# Shaping a nanobody against ribosomal protein bL21

The target is bL21, a protein of the large ribosomal subunit, here from Campylobacterales.

Target sequence: MYAIVKNGGKQYRVNEGDTLFLDKIADVESGNEIELDTMAISKDGELTLGSGSVKAEVIEEGRAKKVIIYKKRRRKDSKLKKGFRRTYTKVKITAISA

Starting nanobody: QVQLQESGGGLVQAGGSLRLSCAASGSIDDDHLSGWYRQAPGKEREFVAAILGRDMIVYADSVKGRFTISRDNAKNTVYLQMNSLKPEDTAVYYCAVVNRSYPIRYYWGQGTQVTVSS

The site includes the target's strand residues Y2, I4, K6, Q11, R13, M39 and E46 through L49, along with loop residues D37, T38 and G50. It mixes greasy side chains with polar and charged ones. Numbering runs sequentially along each chain and follows no antibody scheme.

At the start, the nanobody's framework residues Y37 and F47 hydrogen-bond to the target's L47 and E46, respectively, through the backbone. Its loops cover the target's I4, M39 and L49, and its D31 forms a salt bridge with the target's K6.

Every structure and outcome here is a prediction, with no affinity measurement behind it. Each variant is compared with the working design, the best so far, and all substitutions are in the nanobody.

## M56F/R100D/I104F

What happens when CDR2 and CDR3 change together? With M56F/R100D/I104F, predicted affinity is higher, and this becomes the working design.

The pose shifts. M56 lay against the target's I4, Q11 and Y12, whereas F56 meets Y2 and I4. R100 paired with the target's D37 but sat near the like-charged K6; D100 instead makes a backbone hydrogen bond to K6. I104 only grazed the target's G50, while F104 spreads across K6, D37, T38 and M39. The nanobody's D31 also trades its salt bridge for a hydrogen bond to the target's Q11. Broader packing and less repulsion may both help, but no single substitution can take the credit.

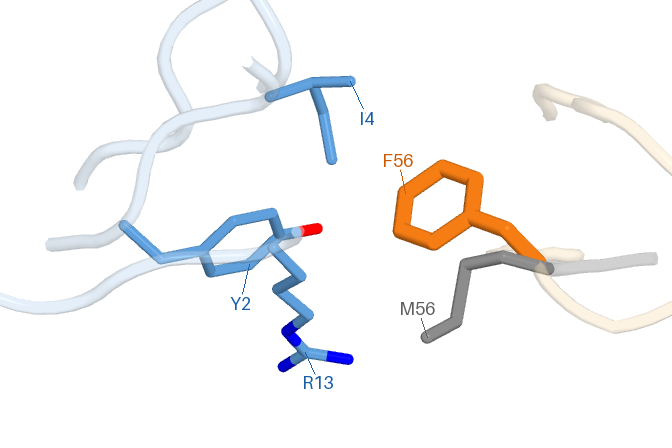
M56F near the target's Y2, I4 and R13, with the old binder laid onto the new pose, the old side chain gray, the new one orange and target residues blue. Dashes in these pictures mark polar contacts in a single prediction; the text goes by what most predictions agree on, which may be fewer bonds.

## S101G

Does glycine suit this spot in CDR3? S101G lowers predicted affinity and is dropped.

Either residue only brushes the target's K6, but the nanobody's D31 loses its hydrogen bond to the target's Q11. Glycine may loosen the loop enough to disturb its neighbors.

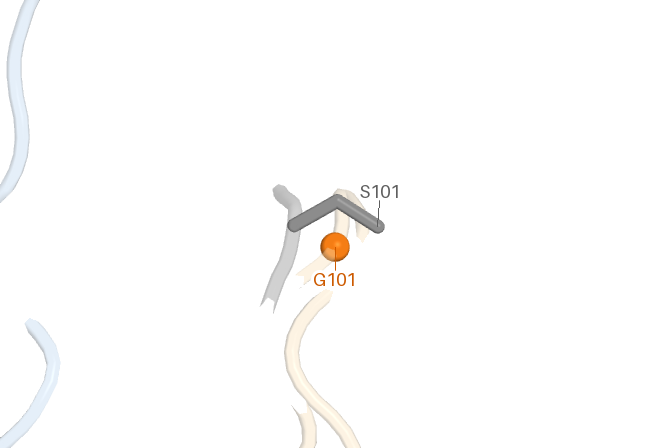
S101G, with no target residue close enough to be drawn.

## I57T

What about a more polar residue in CDR2? Predicted affinity is lower with I57T, so isoleucine stays.

Neither side chain keeps up a contact with the target, yet the bond from D31 to the target's Q11 disappears again. Any effect is presumably indirect.

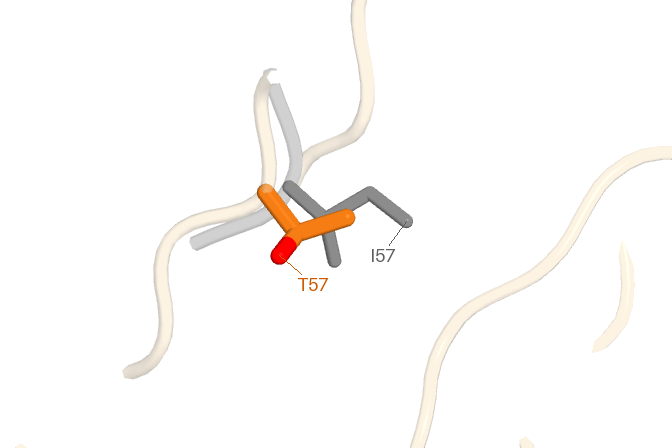
I57T, with no target residue near enough to show.

## D31P

How does proline fare in CDR1? D31P has lower predicted affinity and is set aside.

Proline has no polar side chain to replace aspartate's hydrogen bond to the target's Q11, and the nanobody's L33 loses the target's M39. D100 gains a salt bridge to the target's K6 and a hydrogen bond to Q11, which apparently do not compensate.

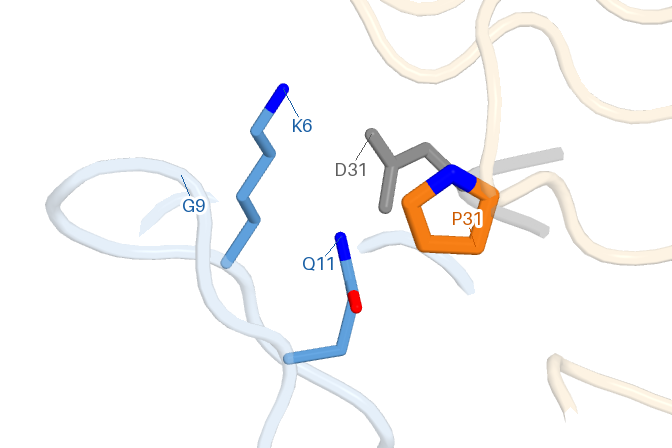
D31P beside the target's K6, G9 and Q11.

## N99S

Does trimming a polar side chain in CDR3 matter? N99S raises predicted affinity and joins the working design.

Both residues sit at the fringe of the target's M39, so the contacts don't explain the gain. Serine may simply fit the loop's shape better.

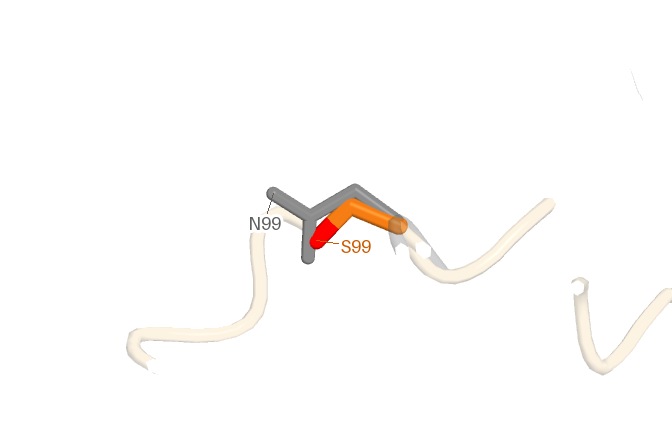
N99S, with no target residue within drawing range.

## D100S

What if position 100 loses its charge? Predicted affinity is about the same with D100S, and aspartate is kept.

The hydrogen bond to the target's K6 persists. It runs through the backbone, which likely explains why the charge is dispensable.

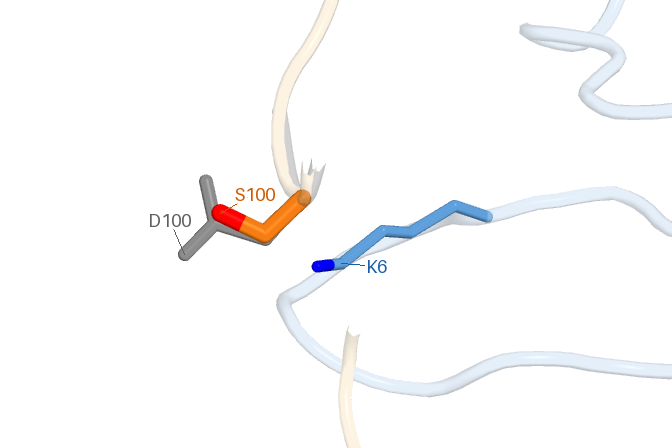
D100S next to the target's K6.

## D100T

And with a branched side chain there? D100T leaves predicted affinity essentially unchanged, so the working design stands.

Threonine makes the same backbone bond to the target's K6. Small polar residues appear interchangeable here.

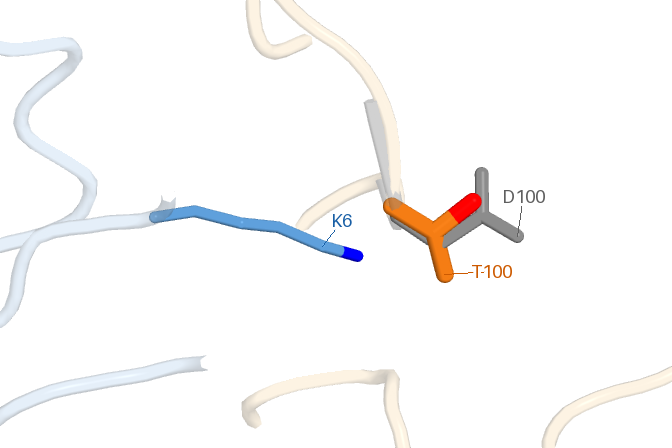
D100T alongside the target's K6.

## V98I

What does an extra carbon do at position 98 of CDR3? Predicted affinity falls with V98I, and valine remains.

Both residues rest against the target's M39 and L49, so the contacts offer no explanation. The space may already be filled by valine.

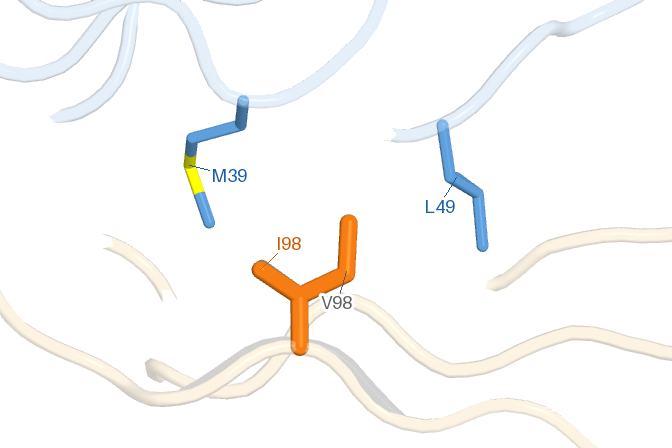
V98I with the target's M39 and L49.

## Y106V

What follows from swapping a CDR3 aromatic for a small aliphatic residue? Y106V gives higher predicted affinity and is carried forward.

Tyrosine hydrogen-bonded to the backbone of the target's M39 and lay against L49 and G50. Valine keeps only L49. The nanobody's V98 also loses the target's M39, and its W108 loses L49. Shedding contacts does not itself account for a gain, though a compact side chain might let the loop settle with less strain.

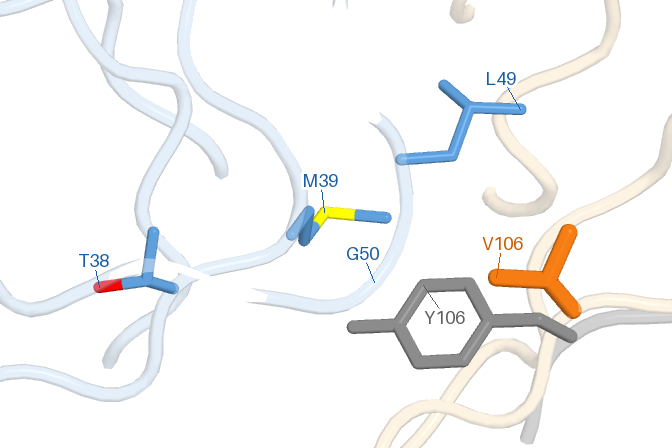
Y106V near the target's T38, M39, L49 and G50.

## F104E

How does an acidic residue do at position 104? With F104E, predicted affinity is lower, and phenylalanine stays.

The ring covered the target's K6, D37, T38 and M39, whereas glutamate merely skims T38 and G50. The nanobody's V98 and P103 pick up M39, but D31, F56 and Y102 lose the target's Q11, R13 and D37, respectively. This patch seems to prefer a broad nonpolar face, and the target's acidic D37 may repel glutamate.

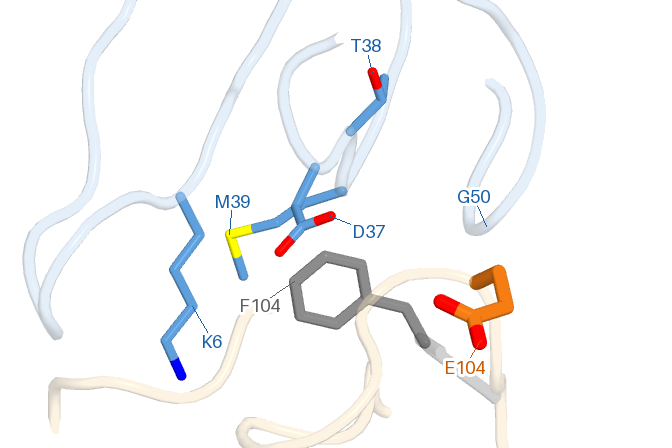
F104E among the target's K6, D37, T38, M39 and G50.

## L33F/A50S/L52F

What comes of putting phenylalanines in CDR1 and CDR2, plus a serine? Predicted affinity is far lower for L33F/A50S/L52F, which is discarded.

Previously, L33 touched the target's M39 and L49, L52 touched Q11 and M39, and A50 was just within reach of L47. The variant cannot be placed reliably on the target. The rings could crowd each other around M39, but the substitutions cannot be judged separately.

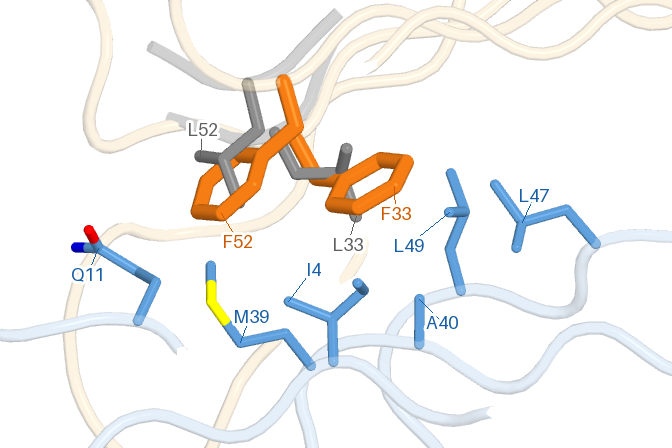
L33F and L52F with the target's I4, Q11, M39, A40, L47 and L49.

## L52I

Does moving a methyl branch in CDR2 make a difference? L52I reduces predicted affinity and is not kept.

Leucine lay against the target's Q11 and M39, while isoleucine meets I4. The nanobody's L33 loses M39 as V98 gains it, and D31 swaps its side-chain bond for backbone bonds to the target's K6 and Q11. Since the isomers are similarly greasy, shape probably matters here.

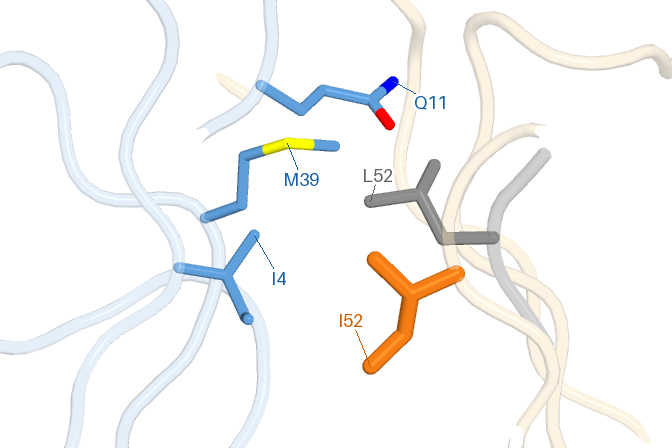
L52I near the target's I4, Q11 and M39.

## F56K/D100I/F104T

What if positions 56, 100 and 104 all change character? F56K/D100I/F104T is rejected, with much lower predicted affinity.

No dependable pose emerges. Gone are the F56 ring that met the target's Y2, I4 and R13, and the F104 ring that spanned K6, D37, T38 and M39. Lysine could also repel the target's R13, and whether I100 could keep the backbone bond to K6 is unknown. Losing both rings is a plausible cause, though not an isolated one.

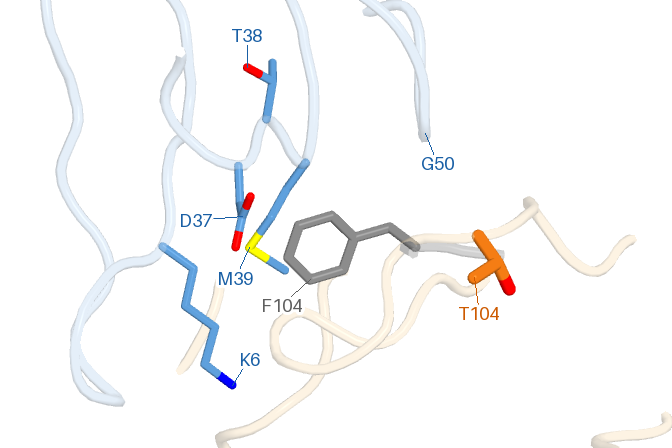
F104T with the target's K6, D37, T38, M39 and G50, the variant laid onto the earlier design's pose.

## S99I

How does a hydrophobic residue fare at position 99? Predicted affinity drops sharply with S99I, so serine is retained.

Serine's faint contact with the target's M39 vanishes, even as the nanobody's D100 gains packing and a salt bridge with the target's K6. These changes hardly explain so large a fall. A bulkier, nonpolar residue may distort CDR3.

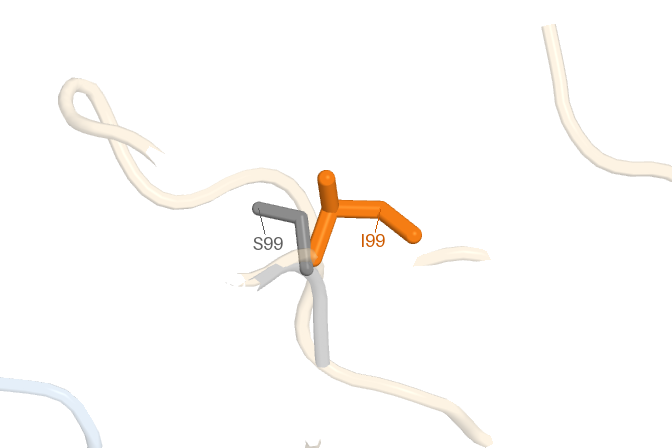
S99I, with no target residue close enough to appear.

## S99T

What about threonine at the same position? S99T makes little difference to predicted affinity and is not adopted.

Like serine, it lightly touches the target's M39. Taken with asparagine and isoleucine, this suggests a preference for a small side chain bearing a hydroxyl.

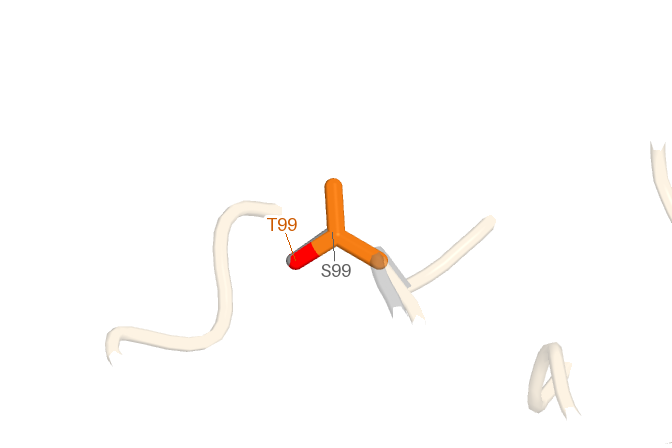
S99T, with no target residue near enough to draw.

## L52W

What does a large ring do at position 52? Predicted affinity is lower for L52W, and leucine stays.

Like isoleucine, tryptophan gives up the target's Q11 and M39 for I4. The nanobody's L33 loses the target's M39, F56 loses Y2, and D31 now bonds to Q11 only through the backbone. Leucine's shape seems to suit its neighbors better than either replacement.

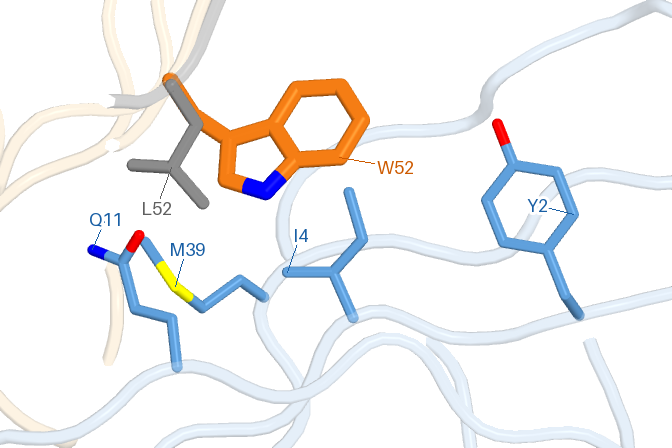
L52W beside the target's Y2, I4, Q11 and M39.

## D31Y/F104M/V106L

How does a CDR1 tyrosine combine with new hydrophobic residues in CDR3? D31Y/F104M/V106L lowers predicted affinity greatly and is dropped.

Y31 bonds to the target's Q11 through the backbone, where D31 used its side chain. M104 keeps the target's K6, D37 and M39 but loses T38. L106 still meets the target's L49, and V98 regains M39. These modest changes don't account for the size of the loss or single out a substitution.

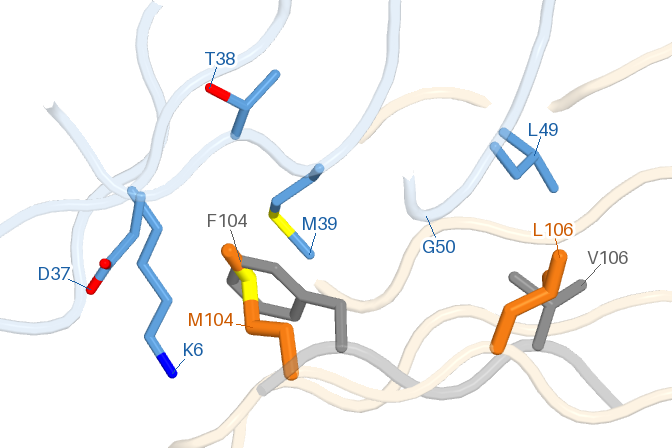
F104M and V106L with the target's K6, D37, T38, M39, L49 and G50.

## D31Q

What happens with a neutral amide at position 31? D31Q holds predicted affinity about level, so aspartate remains.

Glutamine preserves the hydrogen bond to the target's Q11 and adds one to K6. Set against proline, this suggests that side-chain hydrogen bonding matters more than charge.

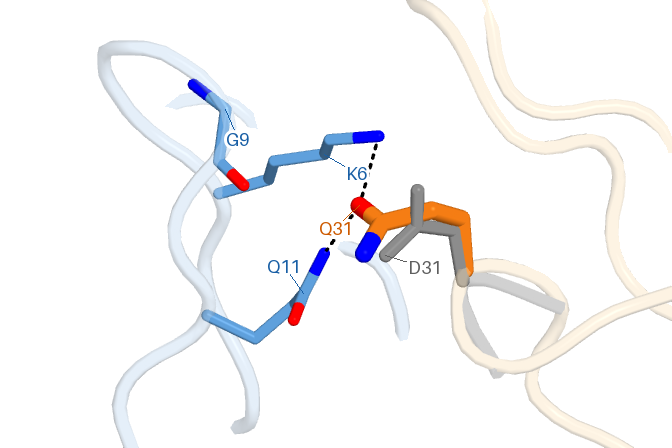
D31Q near the target's K6, G9 and Q11.

## The resulting design

The best design carries M56F/N99S/R100D/I104F/Y106V. Its predicted affinity is far higher than the starting nanobody's, and its interface is modelled with confidence.

Final sequence: QVQLQESGGGLVQAGGSLRLSCAASGSIDDDHLSGWYRQAPGKEREFVAAILGRDFIVYADSVKGRFTISRDNAKNTVYLQMNSLKPEDTAVYYCAVVSDSYPFRVYWGQGTQVTVSS

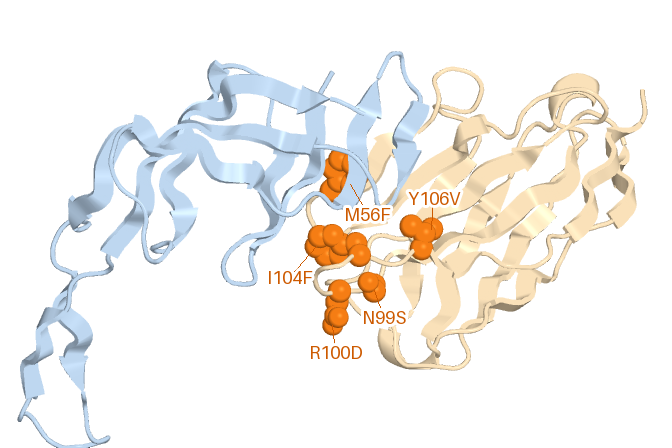
The whole final complex, with the target pale blue, the binder pale orange and side chains that differ from the start shown as orange spheres.

## What this target wants from a binder

The predictions favor well-fitted hydrophobic packing with polar anchors. Phenylalanine at nanobody position 104 covers the target's K6, D37, T38 and M39, and has the most direct support of the new rings. Phenylalanine at 56 meets Y2, I4 and R13, though it never changes alone. Around the target's M39 and L49, the favored set is leucine at 33 and 52 with valine at 98 and 106. The nanobody's framework Y37 and F47 hold the target's E46–L49 stretch throughout the improvements, but are untested.

Position 31 does best with a side chain that hydrogen-bonds to the target's Q11, either aspartate or glutamine. Position 100 bonds to the target's K6 through the backbone and accepts aspartate, serine or threonine, while 99 prefers serine or threonine.

The predictions argue against glutamate at 104, proline at 31, isoleucine at 98 or 99, and isoleucine or tryptophan at 52. They also favor leaving I57 and S101 in place, although these scarcely meet the target. An added contact, even a salt bridge, is no guarantee of higher predicted affinity.